Engineer: A histidine sits just ahead of a pair of glutamates in a loop of our target, the ribonuclease P protein component from Rhodospirillales. The binder is an antibody Fv, numbered sequentially along each chain.

The target sequence is: MAAAIPRLKRRPEFLRVAGAKRKWVAPGLILQARRHGSGDRRRGGIHEETTSIRVGFTVSRKVGNAVERNRVRRRLRAAVGKVMPVHAKEGHDFVIIGRNATLRRPFAVLMKDLETALKRLHAYIELKQQ

The starting design is: VH: DVQLQESGPGLVKPSQSLSLTCSVTGYSITERDKWNWIRQFPGNKLEWMGYIFVFGATSYNPSLKNRVSITRDTSKNQFFLKLNSVTAEDTARYYCTRGGMGYEYWGQGTLVTVSA VL: DIVMTQSQKFMSTSVGDRVSITCKASQNVDDYLAWYQQKPGQSPKLLIYSASNRRTGVPDRFTGSGSGTDFTLTINNMKSEDLADYFCQQIEYTPYTFGAGTKLELK

Modelled complex:
């Protein structure tokens, strides 16, 4: 059962996350986070008023050629899909930034990078054993 | 729009298990949301019992000492509460709720009395 | 467990008054604080989430303020339909916990 996370798509949304100046630099990725404010409520998305998170992805040209950047995006999306539905704290917009190491970092370690980044930014949900 | 409705027996004998169903309409329980059980005792005290979350992950109030189990049936859009080894102290109105940073949708609640 | 304290169990008020209900957390919960209204025979109704965000549809006479450990729900221009129990809840750390409630009554 996969849970889809809404995406950031517009440049102003990415800039607002960067402007919050909350980030963690891990070997395989950089995570930026921004808490939602009062003005961030979505009128059309009332069902998700109190439960939403959104994720954006950035992979600069410095990471590699177009094929390499697409692979990095796929790897980051996969890691986010495994980790963030369970562990990302509500009321946040996140941006995941690809790095050179993202391309070849073992996937399990990339997921651990993401979990660590969420913990360092105080945006991690601990789940107890069921 | 989104509606939650609790159902189950209103009377349970001590030492038995309490089982409740929350039926959800107008919204899928497979979305990324926390689906909670909360109870309200005589005297109005509210207690969070636990939730079920994405991929069936759960979180429970330790005060319930592992007596609680929350499960779901996504094909019926329902989630369930089971509370084992009940006593009279478990007499309360039980609510199912949906929310994260606030619980915006509540069922109407169902009274469960634990009595011999 | 984080204890949420609403020091006033009852508050007497009049229509038109400005009413402030307080809630104190035993440790920092940032702004992960919700306020609920409950009338007799009804389910709790969410008023405020994230300490200060009004839920869509809640009248603007309800305002929430505070962060960390000290929180306030304010009702400006109190109306008779605002007579109810009011609960705070922290949602920062499991187990999520509620205050014992504050009941608004007419003088």
């Amino acid at each position: 059962m996969a849970a889809a996370i809404p995406r950031l798509k517009r440049r102003p949304e990415f800039l607002r996350v960067a402007g919050a100046k909350r980030k963690w630099v891990a070997p395989g990725l950089i995570l930026q986070a921004r808490r939602h404010g009062s003005g961030d409520r979505r009128r059309g998305g009332i069902h998700e008023e109190t439960t939403s998170i959104r994720v954006g992805f950035t992979v600069s040209r410095k990471v590699g050629n177009a094929v390499e950047r697409n692979r990095v995006r796929r790897r980051l999306r996969a890691a986010v899909g495994k980790v963030m539905p369970v562990h990302a704290k509500e009321g946040h917009d996140f941006v995941i930034i690809g790095r050179n190491a993202t391309l070849r970092r073992p996937f399990a370690v990339l997921m651990k990078d993401l979990e660590t980044a969420l913990k360092r930014l105080h945006a991690y949900i601990e789940l107890k054993q069921q | 729009d989104v509606q939650l409705q609790e159902s189950g027996p209103g009377l349970v004998k001590p030492s038995q298990s309490l089982s409740l169903t929350c039926s959800v309409t107008g919204y899928s329980i497979t979305e990324r949301d926390k689906w909670n059980w909360i109870r309200q005792f005589p005297g109005n005290k509210l207690e969070w019992m636990g939730y079920i979350f994405v991929f069936g992950a759960t979180s429970y109030n330790p005060s319930l000492k592992n007596r609680v189990s929350i499960t779901r049936d996504t094909s019926k859009n329902q989630f369930f509460l089971k509370l084992n080894s009940v006593t009279a102290e478990d007499t309360a109105r039980y609510y199912c709720t949906r929310g994260g940073m606030g619980y915006e949708y509540w069922g109407q609640g169902t009274l469960v009395t634990v009595s011999a | 467990d984080i204890v949420m304290t609403q020091s006033q169990k009852f508050m007497s008020t009049s229509v038109g008054d400005r009413v402030s209900i307080t809630c104190k957390a035993s440790q920092n919960v940032d702004d992960y604080l919700a306020w609920y209204q409950q009338k007799p025979g009804q389910s709790p109704k969410l008023l405020i989430y994230s300490a200060s965000n009004r839920r869509t549809g809640v009248p603007d006479r309800f305002t929430g303020s505070g962060s960390g450990t000290d929180f306030t729900l304010t009702i400006n221009n109190m109306k008779s339909e605002d007579l109810a129990d009011y609960f705070c809840q922290q949602i920062e750390y499991t187990p999520y916990t509620f205050g014992a409630g504050t009941k608004l009554e007419l003088k």

What kind of evidence do we have?

Analyst: Every structure is a computed prediction, and every outcome is an assessment of that modelled interface, with nothing measured.

Engineer: That histidine is target His47. What does heavy-chain Y105E, nearby in CDR-H3, do?

Analyst: It is predicted to be neutral. Tyr105 only grazes target Ile46 and His47, whereas glutamate hydrogen-bonds to His47. Heavy-chain Glu104 gains a hydrogen bond to the backbone of target Thr50 but also approaches the like-charged target Glu49, so gains and costs may cancel. The parent sequence stays.

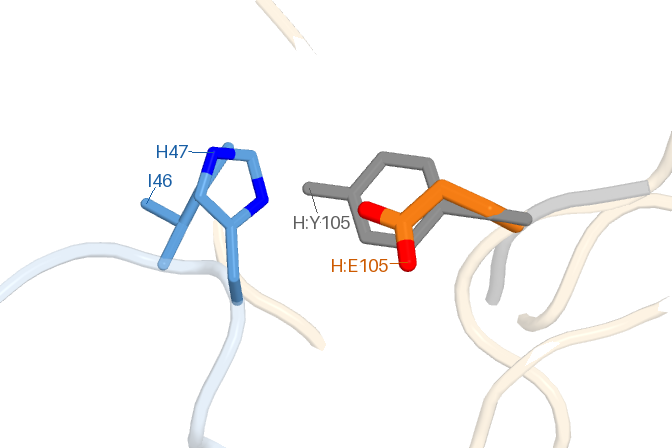
Heavy-chain Y105E beside target Ile46 and His47, with the old side chain gray, the new one orange and target residues blue. In every panel, a dashed line is a polar contact in that particular model; some don't hold up in repeat predictions, and the text doesn't count them.

Engineer: What about heavy-chain T30S with light-chain D31T, in CDR-H1 and CDR-L1?

Analyst: The candidate ranks worse and is dropped. Light-chain Asp31 forms a salt bridge with Arg35 on a target strand, which threonine reduces to a hydrogen bond. Serine also loses the faint contact of heavy-chain Thr30 with target Ala3. The lost charge pairing is a plausible cause, though neither mutation appears alone.

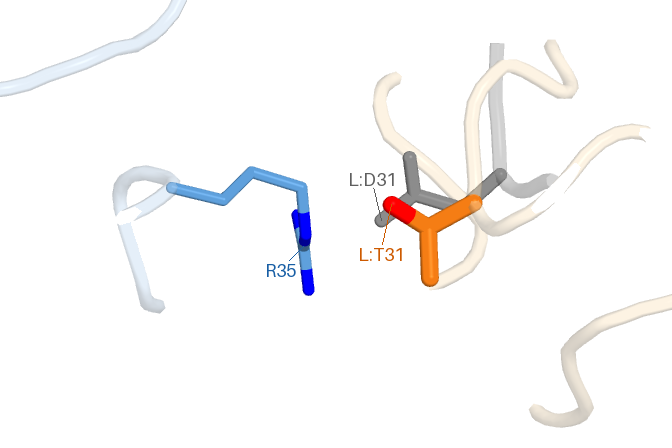
Light-chain D31T beside target Arg35.

Engineer: And heavy-chain Y27F, in CDR-H1?

Analyst: Predicted affinity holds level, so tyrosine stays. Both rings rest against target His47, which suggests the hydroxyl adds little here.

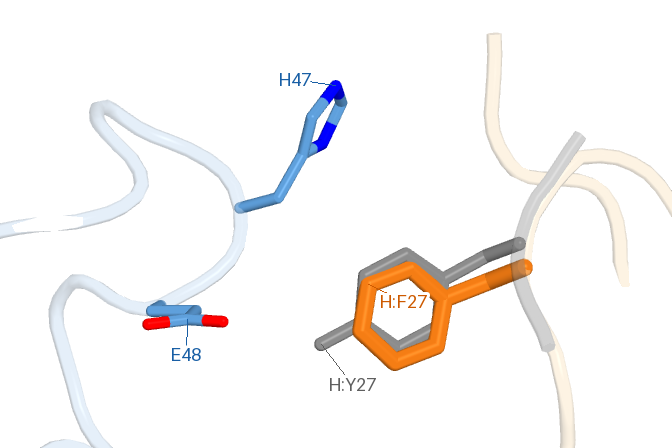
Heavy-chain Y27F with target His47 and Glu48.

Engineer: How does heavy-chain M101L fare with light-chain D30Y?

Analyst: The pair is expected to help and enters the parent sequence. In CDR-H3, leucine preserves methionine's backbone hydrogen bond with target Thr50 and its contact with Glu90, while trading contact with target Gly91 for packing against Thr50. In CDR-L1, Asp30 hardly reaches target His122, but the larger tyrosine lies against it. Either improved fit could be responsible.

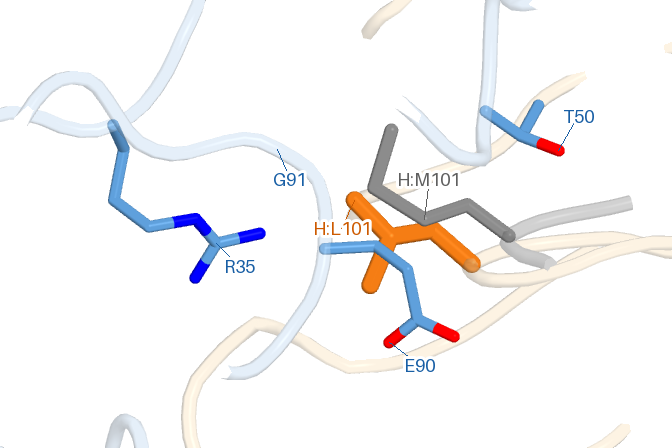
Heavy-chain M101L among target Arg35, Thr50, Glu90 and Gly91.

Engineer: What happens with heavy-chain K34Y/S59I?

Analyst: Predicted affinity falls sharply, and the parent sequence stands. Lys34 in CDR-H1 forms a salt bridge with target Glu90, which uncharged tyrosine cannot reproduce, while Ser59 in CDR-H2 has no consistent contact. That makes Lys34 the likelier loss, but the candidate cannot be placed reliably, so its contacts are unknown.

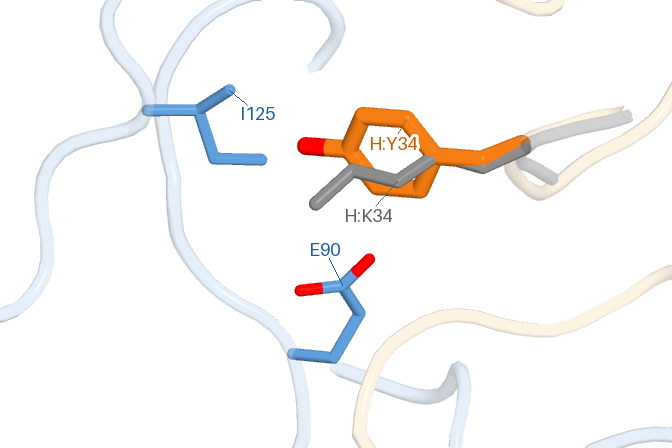
Heavy-chain K34Y laid onto the parent's pose, near target Glu90 and Ile125.

Engineer: Does heavy-chain Y51V, in CDR-H2, change anything?

Analyst: It ranks about the same and is not adopted. Valine gives up tyrosine's packing against target Leu127. Heavy-chain Arg32 also loses contacts with target Ile53, Pro85 and Ala88, while heavy-chain Val54 gains one with Pro85. The contacts do not explain why those losses cost so little.

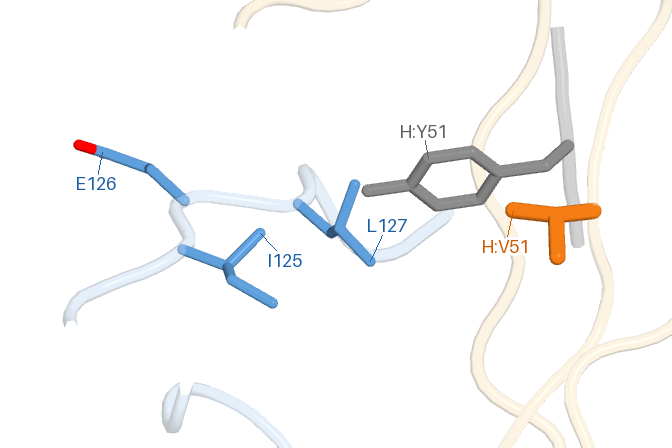
Heavy-chain Y51V near target Ile125, Glu126 and Leu127.

Engineer: And heavy-chain Y60H, further along that loop?

Analyst: No real change is predicted, and Tyr60 remains. It has no lasting target contact, and histidine merely brushes target Gln130. Heavy-chain Tyr105 and light-chain Thr56 settle against target His47 and Ile46 respectively, without evident benefit.

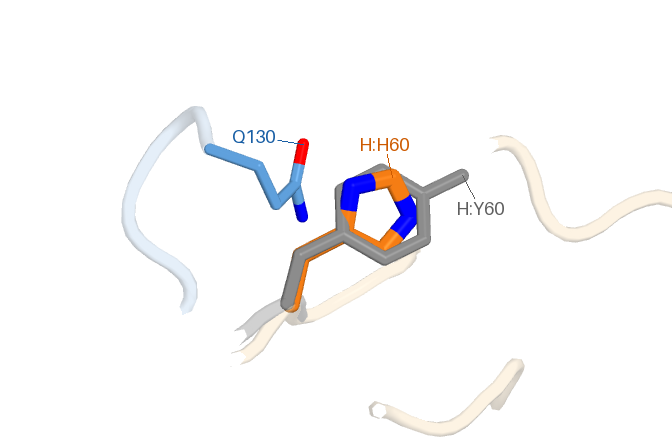
Heavy-chain Y60H near target Gln130.

Engineer: What does light-chain E92T do in CDR-L3?

Analyst: It is predicted to be deleterious, so glutamate stays. Glu92 forms a salt bridge with target Lys89, which the short, uncharged threonine scarcely reaches. Light-chain Ser50 also loses its hydrogen bond to target Arg35. Extra heavy-chain packing does not compensate, suggesting that Lys89 needs an acidic partner.

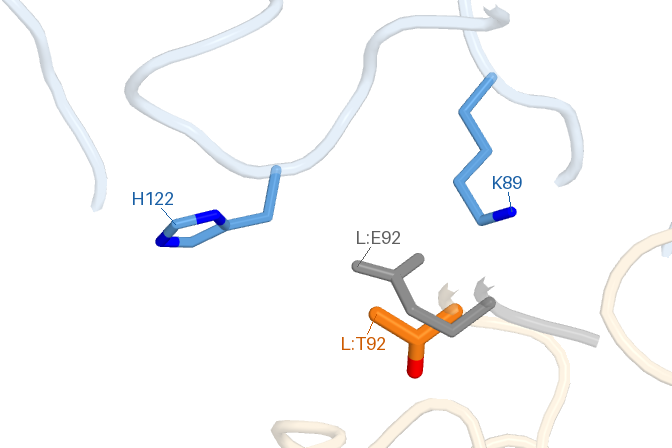
Light-chain E92T beside target Lys89 and His122.

Engineer: How about heavy-chain V54F/A57F/L101Q/G102T?

Analyst: That ranks far worse and is discarded. In the parent's CDR-H2, Val54 sits against target Val86 and Ala57 skims target Leu127. In CDR-H3, Leu101 and Gly102 hold target Thr50 through backbone hydrogen bonds. Phenylalanines might crowd the first site, or a branched residue replacing glycine might distort the second. With no trustworthy model of this complex, the cause stays open.

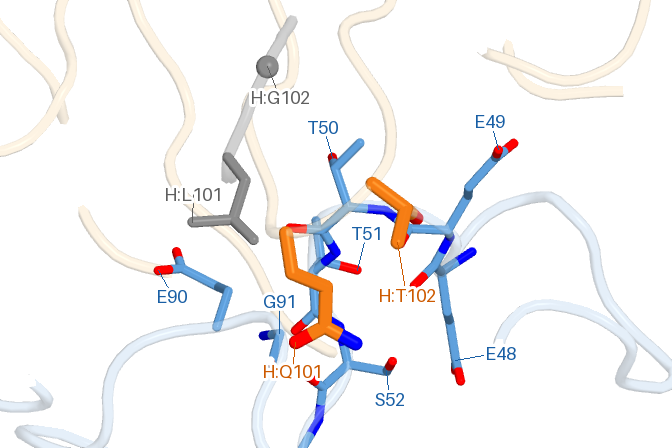
Heavy-chain L101Q/G102T laid onto the parent's pose, by target Glu48 through Ile53, Glu90 and Gly91.

Engineer: What about heavy-chain R98M, at the base of CDR-H3?

Analyst: It is expected to hurt, and arginine is retained. Arg98 donates a hydrogen bond to the backbone of target His47, whereas methionine can only lean against that residue. New contacts from heavy-chain Tyr105 to His47 and light-chain Tyr32 to target His92 do not make up for it. This acidic target loop probably suits a positively charged donor.

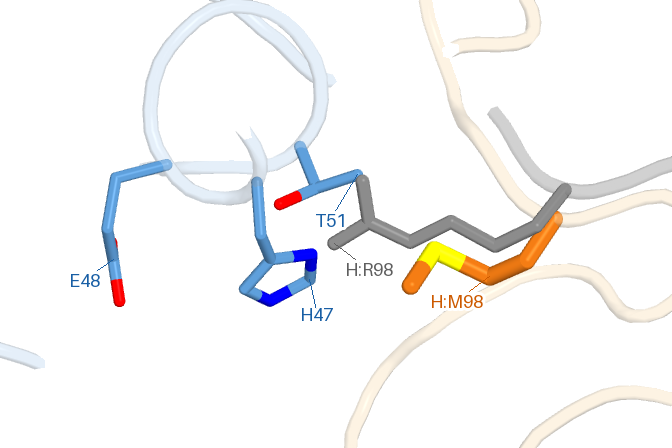
Heavy-chain R98M with target His47, Glu48 and Thr51.

Engineer: And heavy-chain R32N together with light-chain R54Q?

Analyst: A large drop in affinity is predicted, so neither is kept. Heavy-chain Arg32 in CDR-H1 lies along target Ile53 and Pro85 and hydrogen-bonds to the backbone of Met84, Pro85 and Ala88, around a helix end. Asparagine is probably too short for that. Light-chain Arg54 in CDR-L2 only grazes target Ser38 and Glu49. I suspect Arg32, but the mutations come together and the candidate's placement is uncertain.

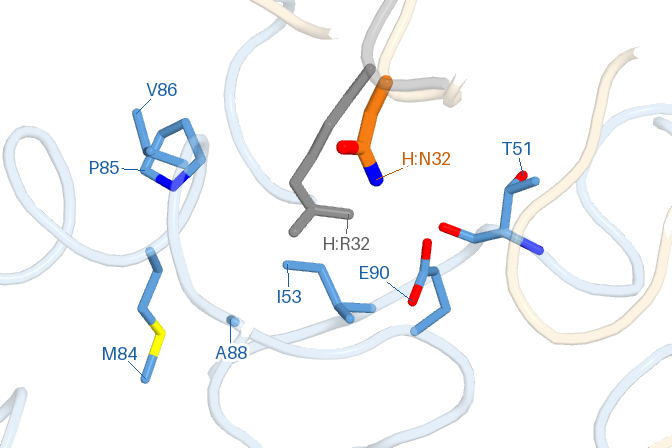
Heavy-chain R32N laid onto the parent's pose, amid target Thr51, Ile53, Met84, Pro85, Val86, Ala88 and Glu90.

Engineer: What does heavy-chain E31V with light-chain R54Y give?

Analyst: Predicted affinity falls, leaving the parent sequence unchanged. Valine in CDR-H1 loses glutamate's slight contact with target Ala3, and tyrosine exchanges arginine's marginal contacts for one with target Arg42. Nearby, light-chain Thr56 loses its hydrogen bonds to target Glu49. A disturbed CDR-L2 could explain the result, though neither mutation is isolated.

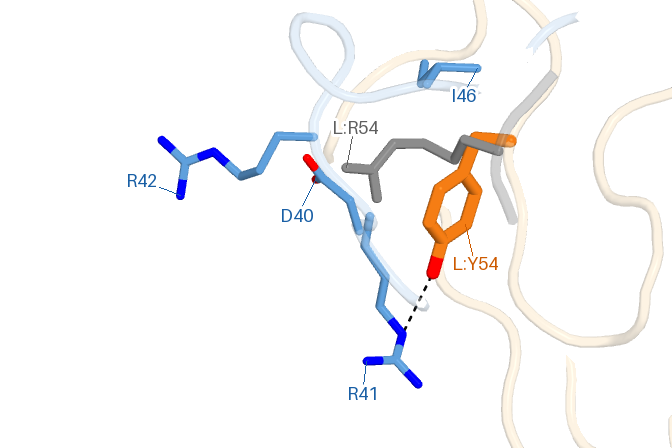
Light-chain R54Y near target Asp40, Arg41, Arg42 and Ile46.

Engineer: How does light-chain E92D compare?

Analyst: It is predicted to be beneficial and joins the parent sequence. Aspartate keeps the salt bridge to target Lys89, adds a backbone hydrogen bond to it, and both hydrogen-bonds to and rests against target His122. The same charge on a shorter side chain seems to fit more snugly, even though heavy-chain Glu31 now lies near the like-charged target Glu48.

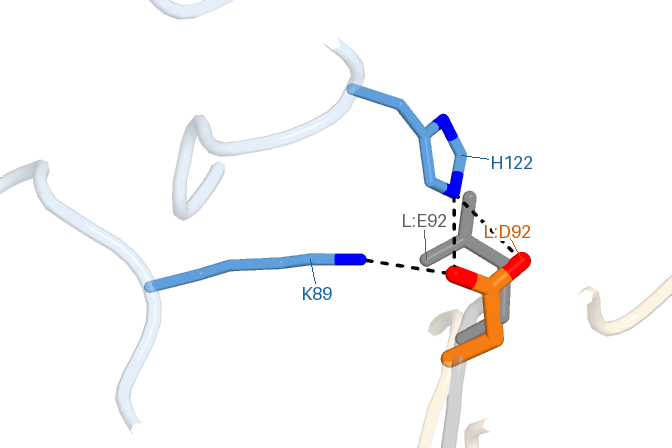
Light-chain E92D beside target Lys89 and His122.

Engineer: What about heavy-chain Y60L/G102D with light-chain Y30M/Y32T?

Analyst: The combination is expected to hurt badly and is set aside. Light-chain Tyr30 covers target His122, and Tyr32 lies against target Arg35 and Lys89, so both rings give up useful surfaces. Aspartate at heavy-chain 102 puts a negative charge by the acidic loop where glycine bonds to target Thr50. Heavy-chain Tyr60 has no stable contact to lose. No dependable binding arrangement emerges, so these explanations remain guesses.

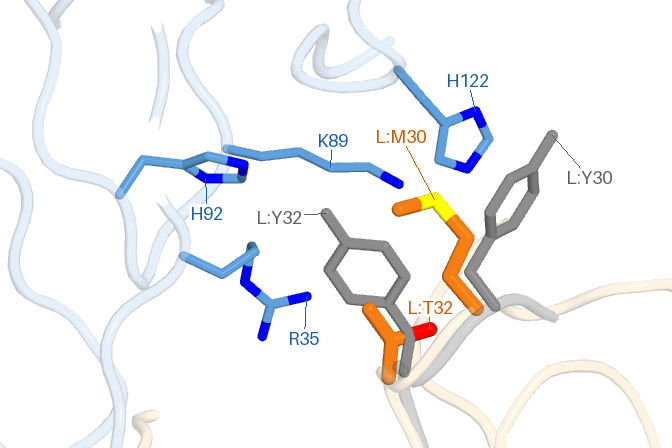
Light-chain Y30M/Y32T laid onto the parent's pose, with target Arg35, Lys89, His92 and His122.

Engineer: And heavy-chain E31V with light-chain D92L?

Analyst: This candidate ranks worse and is not carried forward. Valine removes the like-charge encounter with target Glu48, but leucine replaces aspartate's salt bridge and hydrogen bonds with glancing contacts to target Lys89 and His122. Light-chain Ser50 and Asn53 lose hydrogen bonds to target Arg35 and Ser38, and heavy-chain Lys34 nears the positive Lys89. Losing the acid fits the E92T result, although E31V may contribute.

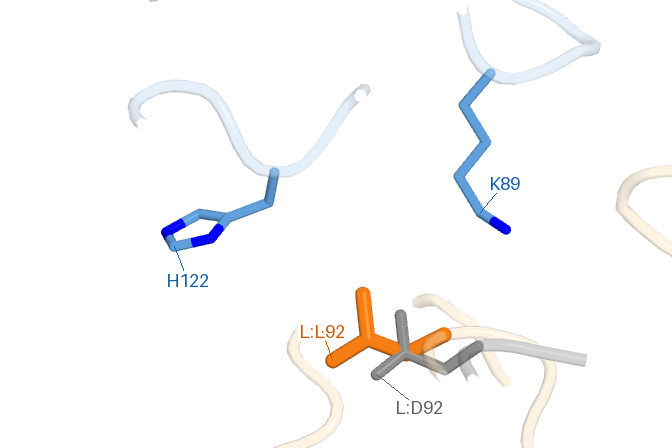
Light-chain D92L beside target Lys89 and His122.

Engineer: What does light-chain Y93F do next door?

Analyst: The prediction is neutral, and tyrosine stays. Tyr93 makes no persistent target contact and phenylalanine only skims target Glu126, so this position seems peripheral.

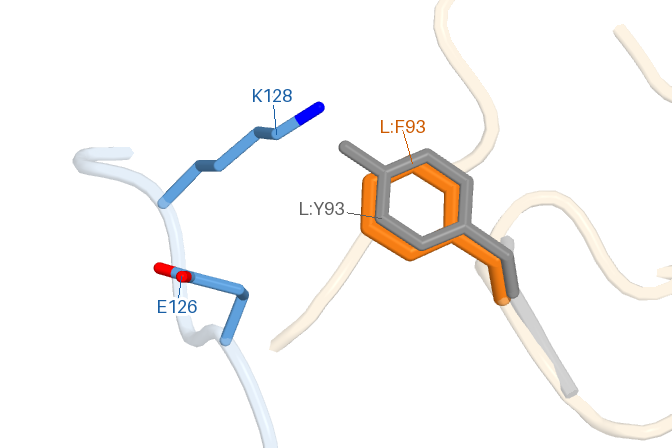
Light-chain Y93F near target Glu126 and Lys128.

Engineer: How does heavy-chain E31K/D33S/F55L/A57L fare?

Analyst: Predicted affinity rises, and the whole set is adopted. In CDR-H1, lysine removes the repulsion with target Glu48 while hardly touching it, and serine trades aspartate's hydrogen bond to target Thr51 for packing. Heavy-chain Arg98 gains a hydrogen bond to Thr51, and heavy-chain Tyr27 meets Glu48. In CDR-H2, Leu55 keeps phenylalanine's contact with target Met1 but loses Ala2 and Val86, while Leu57 reaches both target Val86 and Leu127, where alanine meets only Leu127. Less negative charge and better hydrophobic filling are both plausible reasons, with no single mutation earning the credit.

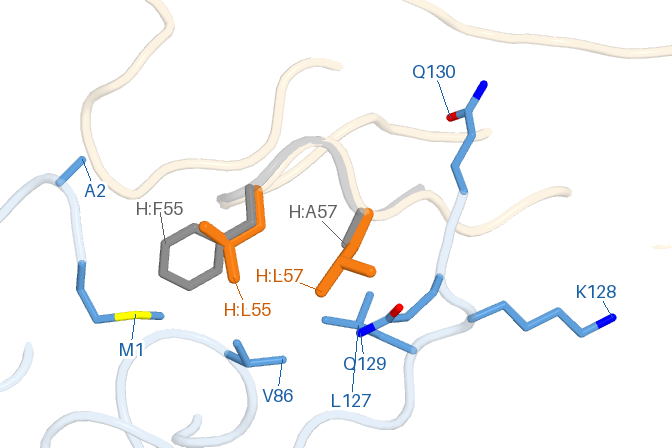
Heavy-chain F55L/A57L with target Met1, Ala2, Val86 and Leu127 through Gln130.

Engineer: Which design comes out best overall?

Analyst: That one, carrying heavy-chain E31K/D33S/F55L/A57L/M101L and light-chain D30Y/E92D. It ranks far better than the start, and its interface is predicted with confidence.

Its sequence is: VH: DVQLQESGPGLVKPSQSLSLTCSVTGYSITKRSKWNWIRQFPGNKLEWMGYIFVLGLTSYNPSLKNRVSITRDTSKNQFFLKLNSVTAEDTARYYCTRGGLGYEYWGQGTLVTVSA VL: DIVMTQSQKFMSTSVGDRVSITCKASQNVYDYLAWYQQKPGQSPKLLIYSASNRRTGVPDRFTGSGSGTDFTLTINNMKSEDLADYFCQQIDYTPYTFGAGTKLELK

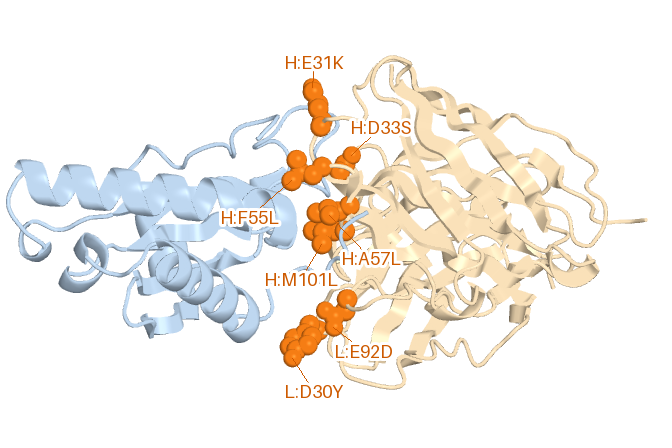
The final complex, with the target pale blue, the binder pale orange and side chains that differ from the start as orange spheres.

Engineer: So what does this target want from a binder?

Analyst: The predictions favor matching its charges locally. Target Lys89 wants an acid at light-chain 92, preferably aspartate, which also engages target His122. Target Arg35 pairs with light-chain Asp31, and target Glu90 with heavy-chain Lys34. The target loop from His47 to Thr51 suits the hydrogen-bond donor heavy-chain Arg98 and the backbone of heavy-chain Leu101 and Gly102, with light-chain Tyr49 and Thr56 holding target Glu49.

The favored design also keeps the long heavy-chain Arg32 against the backbone around target Pro85, tyrosines at light-chain 30 and 32, and hydrophobic CDR-H2 residues, including Leu57, over target Val86 and Leu127. The clearest things to avoid are an uncharged residue at light-chain 92 and methionine at heavy-chain 98. Combinations that replace heavy-chain Arg32, Lys34 or Gly102 are predicted to be very costly, although those positions never change alone.